# Minibinder variants against a bacterial acylphosphatase

The target is a bacterial acylphosphatase, a small enzyme that hydrolyzes acyl phosphates. The site covers the edge and one face of its β-sheet, along with part of a neighboring helix.

Target sequence: MCRLIAIVRGRVQGVGYRMFVLEHAQRLGLTGYVRNLPDGEVEVVAEGREEALQSLLTYLHRGPLGAIVREVETYWSEPTGAFDRFFIAR

Starting minibinder, 68 residues: IPESQRRYLTVYAPSGEIEEFVYGASALAEAHAKRREILRANDGSVVRVERPKPDRAARRRAERILAQ

In silico complex, binder last:
């Protein structure tokens, strides 16, 4: 079990990026959230198995059609257990 | 290791100490193994594994995460 925090930069808001992340994170069995940041970035906080988190990170670097991902900044920590599902947050 | 192949593992300790390790791109599995080892100590550290060397914004973001 591990925690991933990712800050995604590029053309990543208004292109279906949060729905893309939600679908993949749920399929991977991850908990946490994705949200738009005021400066145009997307924040992803995910907890789960290492392999699932690495798979999610690969999807984060790609994004849906129409997205341009310029950078994915990542941080790793011990899981908090704070989430029971993966959701889009405000 | 050529710069384009360098990957940096940076550890931000709750004390404010920063520790850095450099790996080749072909050794990312070893970097993540080291990350898992560091986090297993469960001392509240936050670990970054990135291609570019961290900047001031990354340090501030790590400090925010540590405060959570």
């Amino acid at each position: 079990m591990c925690r991933l925090i990712a800050i995604v930069r590029g053309r990543v808001q208004g292109v279906g990026y949060r729905m893309f992340v939600l679908e993949h994170a749920q399929r991977l069995g991850l908990t946490g959230y994705v949200r738009n940041l005021p400066d145009g970035e997307v924040e992803v906080v995910a907890e789960g198995r290492e392999e699932a988190l690495q798979s999610l990170l690969t999807y984060l670097h790609r994004g849906p059609l129409g997205a341009i991902v310029r950078e994915v900044e990542t941080y790793w920590s011990e899981p908090t257990g704070a989430f029971d599902r993966f959701f889009i947050a405000r | 290791i050529p710069e384009s192949q360098r990957r940096y593992l940076t550890v931000y300790a709750p004390s404010g100490e920063i520790e850095e390790f450099v790996y080749g791109a072909s050794a990312l599995a070893e970097a993540h193994a080291k990350r898992r080892e560091i986090l297993r100590a469960n001392d509240g550290s936050v670990v970054r594994v990135e291609r570019p060397k961290p900047d001031r914004a990354a340090r501030r973001r790590a400090e925010r995460i540590l405060a959570q």

In the starting design, binder strand 3 pairs with the target strand that carries Glu73, Thr74, Tyr75 and Trp76. Binder helix 1 lies against target Trp76 and Glu50, while helix 2 covers target Ile5, Ile7 and Tyr75.

All structures and binding effects here come from computation, not experiment. Each variant is made from, and compared with, the best design so far, called the reference.

## R61D

R61D, in helix 2, is predicted to bind worse. Binder Arg61 rests against target Ile7 and Tyr75 and forms a salt bridge with Glu73. The variant has no reliable modelled pose, so its contacts are unknown, but a short acid would plausibly cover less surface and repel Glu73. The starting design remains the reference.

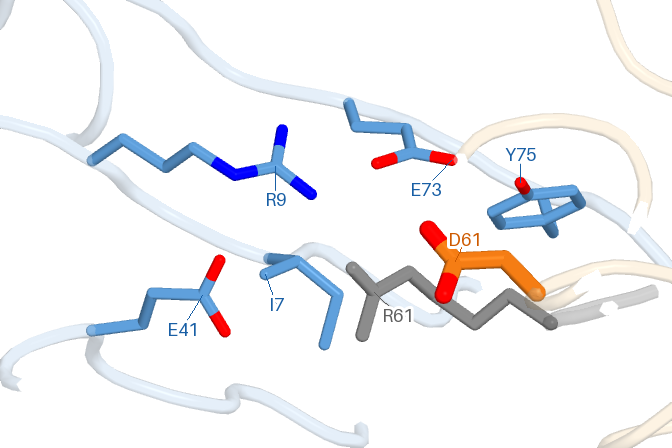
R61D laid onto the reference pose, with the old side chain in gray, the new one in orange and target Ile7, Arg9, Glu41, Glu73 and Tyr75 in blue. The close-ups each come from a single predicted structure, whose polar contacts are dashed; the description keeps to bonds found in a majority of the models.

## E50S

With E50S, in strand 3, predicted affinity increases. Binder Glu50 hydrogen-bonds to target Thr74 but also lies against Glu73, another acid. Ser50 makes no lasting contact here, and binder Arg48 now settles against Glu73. Removing a negative charge from this acidic stretch probably outweighs the lost hydrogen bonds. E50S is carried forward.

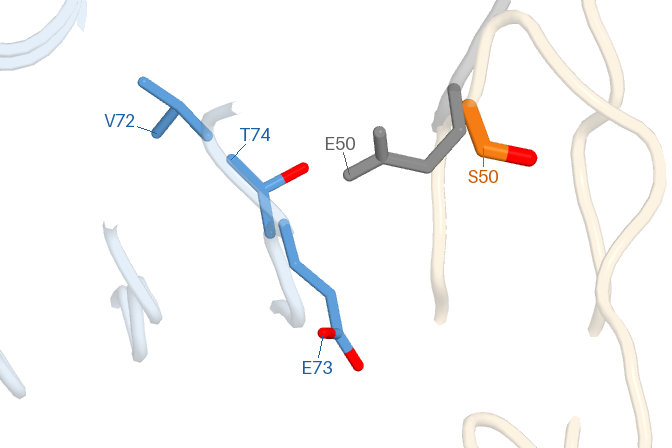
E50S beside target Val72, Glu73 and Thr74.

## D43P

The loop swap D43P is predicted to bind better. Binder Asp43 has no stable partner, whereas Pro43 leans on target Glu78. Hydrogen bonds also appear between binder His32 and target Gln54, and between the backbones of binder Val49 and target Thr74. Proline may steady the loop leading into strand 3, and it removes an acid near Glu78. The reference now holds E50S and D43P.

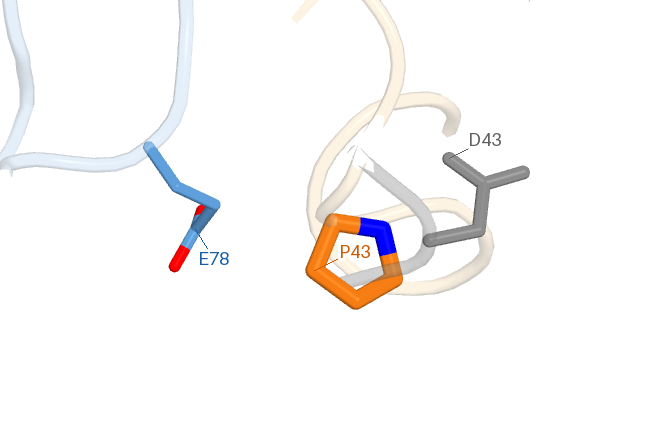
D43P with target Glu78.

## L39Y and I65M

Combining L39Y in helix 1 with I65M in helix 2 decreases predicted affinity sharply. Binder Tyr39 keeps leucine's contacts with target Trp76 and Ser77 and adds hydrogen bonds to their backbone. Met65, like isoleucine, touches target Ile5 and Tyr75.

Elsewhere, binder Ser50 and Pro52 gain contacts around target Glu71 and Glu73, but binder Arg61 loses its salt bridges to Glu41 and Glu73, and Ala58 its backbone hydrogen bond to Tyr75. The longer side chains may shift the binder, though neither can be blamed alone. Both swaps are dropped.

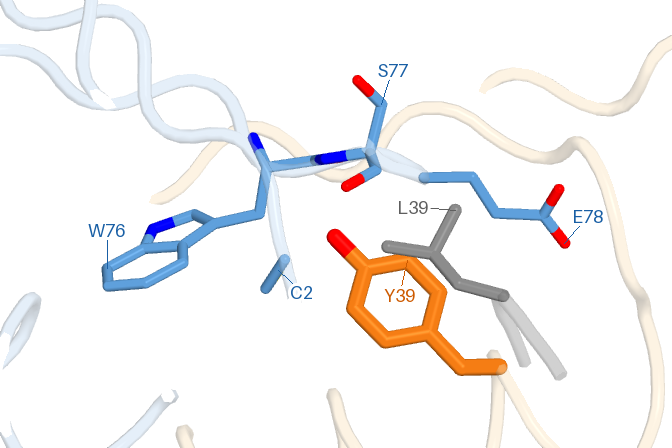
L39Y among target Cys2, Trp76, Ser77 and Glu78.

## V46K

V46K, in strand 3, is predicted to bind far worse. Binder Val46 sits against target Tyr75, while lysine only grazes Trp76 and Ser77. Binder Ala58 and Arg61 also lose contacts with Tyr75, and Val49 loses a hydrogen bond to target Thr74. This suggests that a compact nonpolar side chain here helps seat both strand and helix around the tyrosine. Val46 stays.

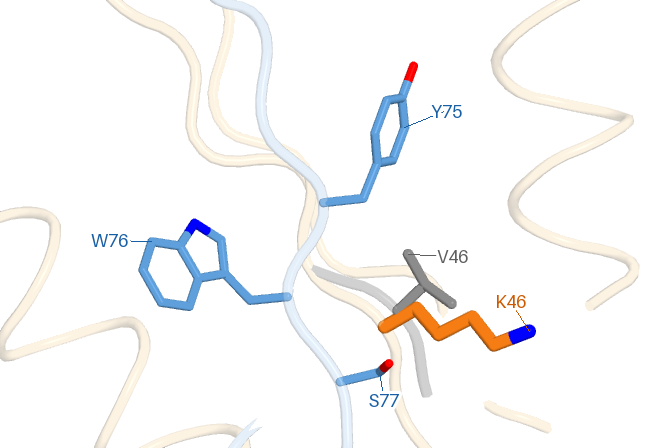
V46K next to target Tyr75, Trp76 and Ser77.

## A58L

Predicted affinity decreases with A58L, in helix 2. Binder Leu58 retains alanine's backbone hydrogen bond to target Tyr75 and adds contact with Glu73, but the salt bridge from binder Arg48 to Glu73 disappears. Leucine may crowd an acid that is better served by a charged partner. The reference keeps Ala58.

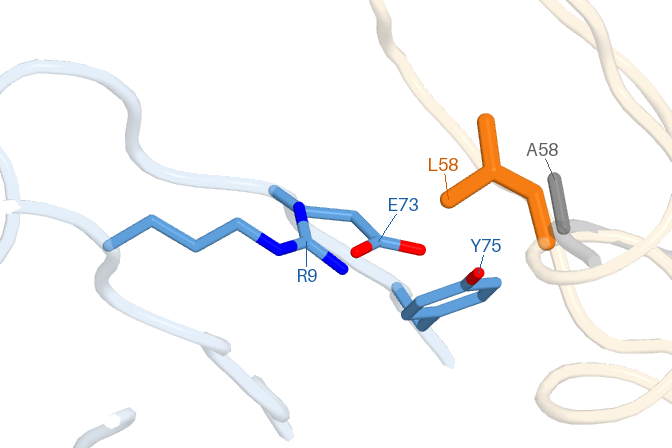
A58L with target Arg9, Glu73 and Tyr75.

## V47K

The strand 3 swap V47K brings a large decrease in predicted affinity. Binder Val47 pairs backbone to backbone with target Trp76. The lysine variant cannot be placed on the target with confidence, so no new contacts explain the result. A long, charged side chain may be hard to accommodate where the strands meet. The swap is not kept.

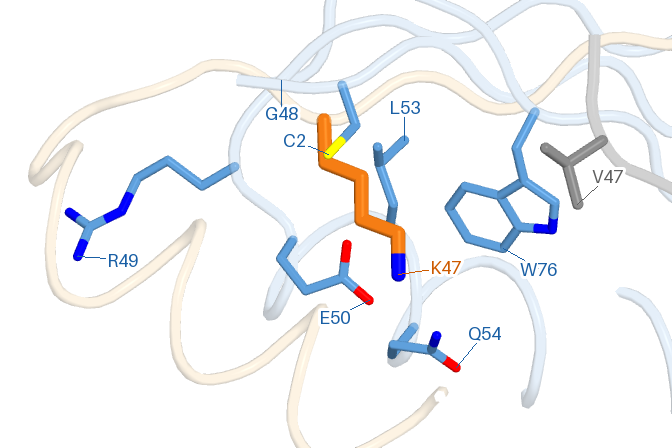
V47K laid onto the reference pose, near target Cys2, Glu50, Leu53, Gln54 and Trp76.

## S45V

S45V, in strand 3, leaves predicted affinity about the same. Serine and valine alike only brush target Trp76 and Ser77, so the added nonpolar surface seems to have little to bury itself against. The reference retains Ser45.

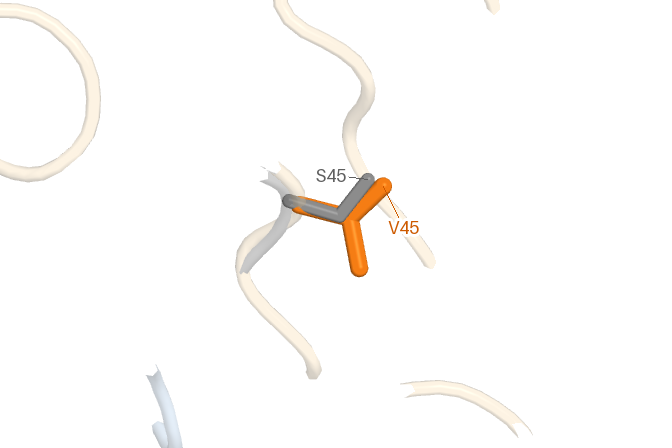
S45V, with no target residue close enough to be drawn.

## R48K and R61L

With R48K in strand 3 and R61L in helix 2, the variant is predicted to bind about as well as the reference. Binder Lys48 preserves the salt bridge to target Glu73 and the packing against Tyr75, though not the hydrogen bond to that tyrosine. Leu61 still covers target Ile7 and Tyr75 but gives up the salt bridges to Glu41 and Glu73. Binder Val49 also loses its hydrogen bonds to target Thr74.

Nonpolar packing may therefore be much of what position 61 supplies, although the two swaps could be offsetting each other. Neither is carried forward.

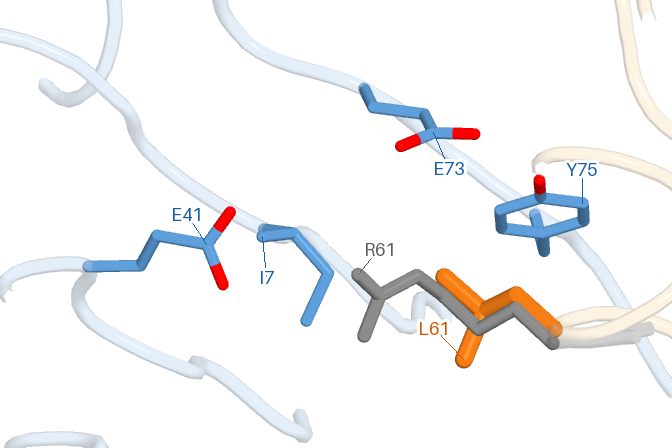
R61L against target Ile7, Glu41, Glu73 and Tyr75.

## L39V and R61Y

The variant with L39V in helix 1 and R61Y in helix 2 is predicted to bind worse. Binder Val39 still meets target Trp76 and Ser77 and adds Glu78, while binder Val49 gains contact with Trp76. Tyr61 keeps target Ile7 and Tyr75, reaches Ile5, and trades the salt bridges to Glu41 and Glu73 for a hydrogen bond to Glu43. Leu61 lacks those bridges too, so the contacts do not readily explain the decrease or assign it to one swap. The reference is unchanged.

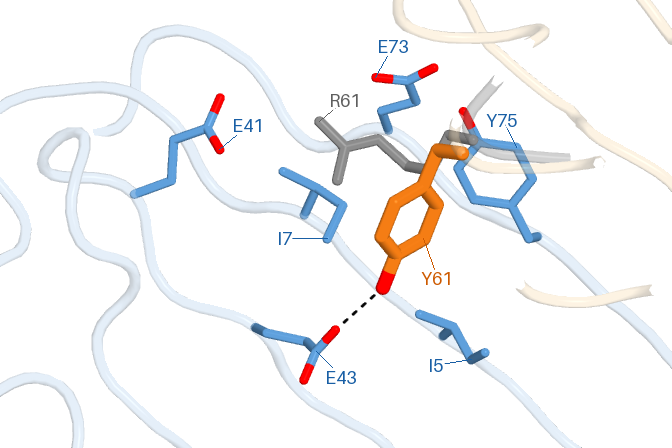
R61Y with target Ile5, Ile7, Glu41, Glu43, Glu73 and Tyr75.

## H32S

H32S, in helix 1, decreases predicted affinity. Binder His32 hydrogen-bonds to target Gln54 and lies against Trp76, and serine holds neither contact. It is probably too short to replace a ring that offers both a polar edge and a flat packing surface. His32 is retained.

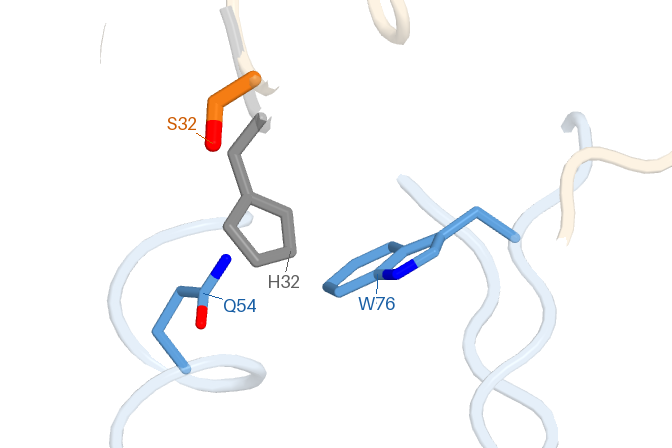
H32S near target Gln54 and Trp76.

## A58E

A58E, in helix 2, is predicted to bind worse. The backbone hydrogen bond to target Tyr75 survives, but the new carboxylate sits close to target Glu71 and Glu73. Binder Arg48 loses its salt bridge to Glu73, and Val49 and Gln68 lose hydrogen bonds to target Thr74 and Arg3, respectively. Repulsion likely contributes, and since leucine disrupts the same bridge, size may matter too. Ala58 stays.

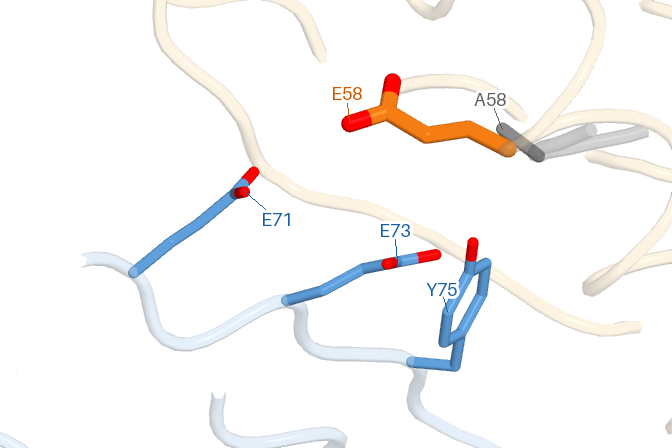
A58E beside target Glu71, Glu73 and Tyr75.

## R48Q and P52R

Predicted affinity increases when R48Q in strand 3 is paired with P52R in the following loop. Binder Gln48 remains against target Tyr75 but loses arginine's hydrogen bond to it and the salt bridge to Glu73. Arg52 forms a salt bridge with target Glu71, which proline hardly reaches. The loop change may more than repay the lost contacts, but this variant alone cannot separate the swaps. Both enter the reference.

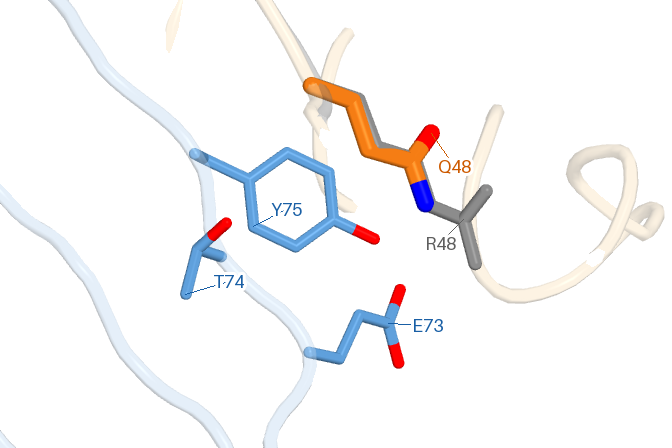
R48Q with target Glu73, Thr74 and Tyr75.

## R35M and Q68D

Together, R35M in helix 1 and Q68D at the C-terminus cause a steep decrease in predicted affinity. Binder Met35 still touches target Trp76 but cannot form arginine's salt bridge with target Glu50. Asp68 turns a hydrogen bond with target Arg3 into a salt bridge, and binder Pro43 loses contact with target Glu78. A new ion pair at the chain end may be poor compensation for one beside Trp76, though neither swap is tested alone. Both are discarded.

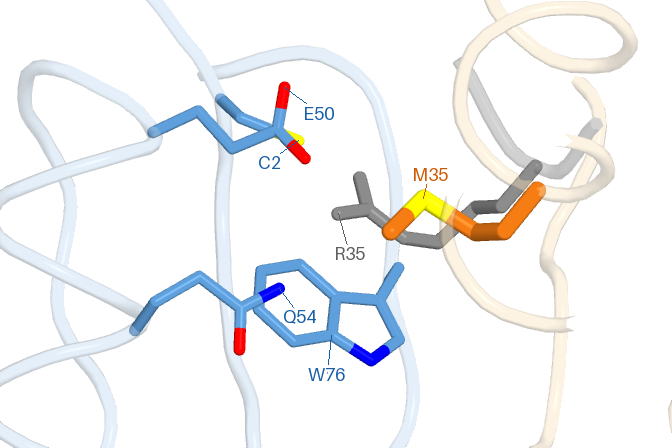
R35M among target Cys2, Glu50, Gln54 and Trp76.

## V46N

With V46N, in strand 3, the design is predicted to bind much worse. Asparagine touches target Tyr75 as valine does, yet binder Arg61 comes off that ring. Binder His32 also loses its hydrogen bond to target Gln54, and Arg36 its packing against target Glu50. As with lysine, a polar side chain here appears to unsettle contacts well beyond its own. The reference keeps Val46.

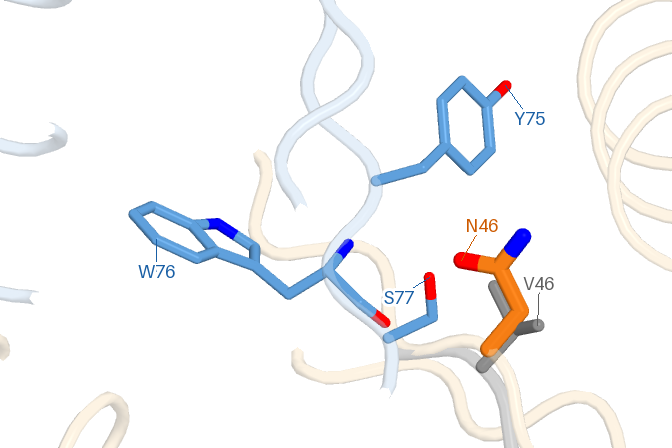
V46N next to target Tyr75, Trp76 and Ser77.

## Q48R

Q48R, which returns arginine to this strand 3 position, is predicted to bind better. Binder Gln48 touches only target Tyr75, whereas Arg48 also lies along Glu73 and forms a salt bridge with it. Binder Ser50 gains packing against Glu73 and Arg52 against Glu71, although Arg52 also nears the like charge of target Arg9.

A positive residue at 48 seems to suit this acidic strand, and the earlier gain from R48Q with P52R can now be traced to position 52. This variant becomes the reference.

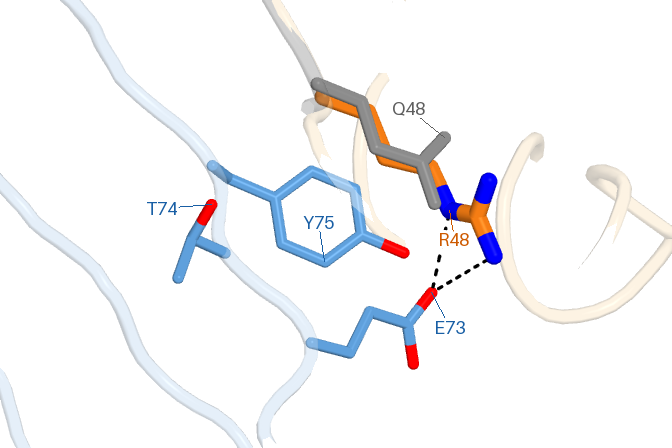
Q48R with target Glu73, Thr74 and Tyr75.

## V47A

Predicted affinity is essentially unchanged by V47A, in strand 3. Alanine keeps the backbone pairing with target Trp76, while binder Leu39 loses contact with target Ser77 and Ala62 with Tyr75. Taken with V47K, this suggests a position that works through its backbone and accepts small nonpolar side chains. Val47 remains in the reference.

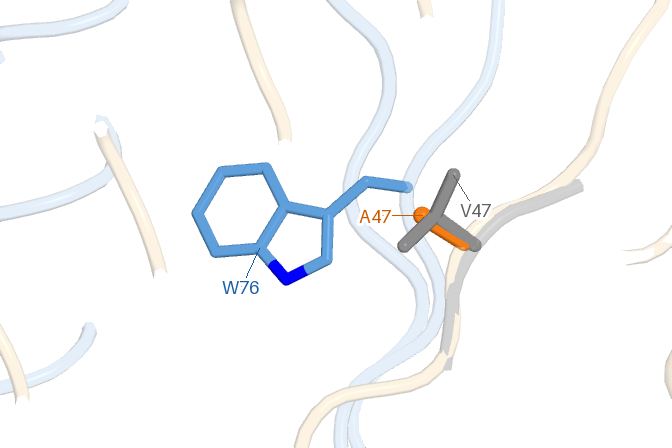
V47A beside target Trp76.

## R52G

The loop swap R52G makes little difference to predicted affinity. Binder Arg52 forms salt bridges with target Glu71 and Glu73, while glycine scarcely meets Glu71. Repulsion from target Arg9 may cancel the value of those bridges, or the benefit of P52R may come mainly from freeing the loop of proline. The reference keeps Arg52.

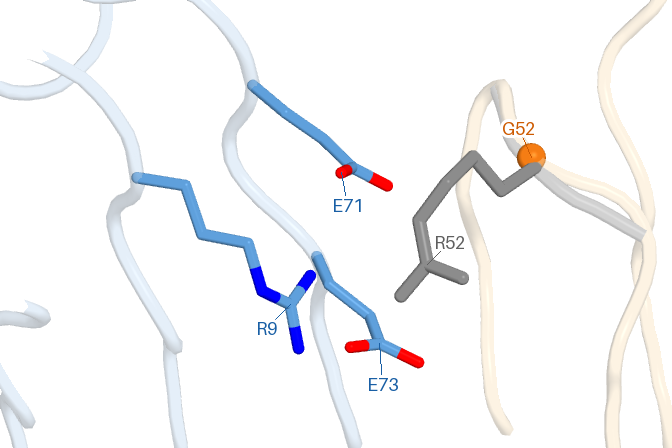
R52G near target Arg9, Glu71 and Glu73.

## Final design: D43P, E50S and P52R

The best design overall is the reference reached with Q48R. It differs from the start by D43P, E50S and P52R, is predicted to bind far better, and has a confidently modelled interface.

Final sequence: IPESQRRYLTVYAPSGEIEEFVYGASALAEAHAKRREILRANPGSVVRVSRRKPDRAARRRAERILAQ

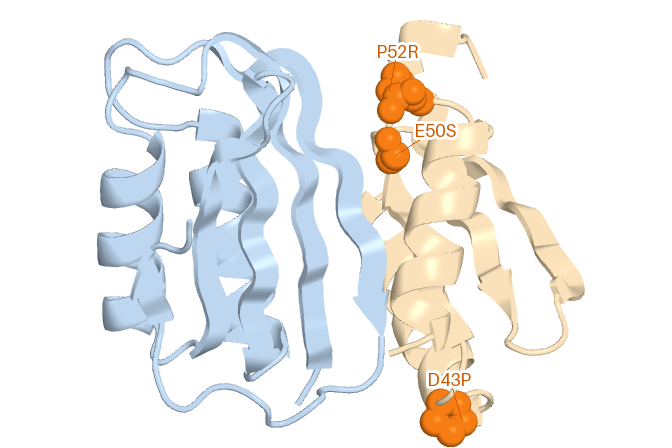
The whole final complex, with the target in pale blue, the binder in pale orange and the side chains that differ from the start as orange spheres.

## What this target wants from a binder

The predictions favor a binder strand that pairs with target Thr74 and Trp76 through the backbones of positions 49 and 47. Position 47 does well with valine or alanine and poorly with lysine. Position 46 favors nonpolar valine against target Tyr75, with large predicted losses for lysine and asparagine.

In helix 1, the favored design surrounds target Trp76 with His32, Arg35 and Leu39, while Arg35 and Arg36 pair with target Glu50. Of these, only His32 is tested alone. In helix 2, Arg61, Ala62 and Ile65 cover the patch formed by target Ile5, Ile7 and Tyr75. Position 61 appears to need a side chain that can pack there, and position 58 is best left small.

Near target Glu71 and Glu73, the predictions favor a positive residue at binder position 48 and disfavor acids at 50, 58 and 61. In the loops, they prefer proline to aspartate at 43, and arginine or glycine to proline at 52. They also argue against adding bulk just to make contacts, since several variants that gain some lose others nearby and are predicted to bind worse.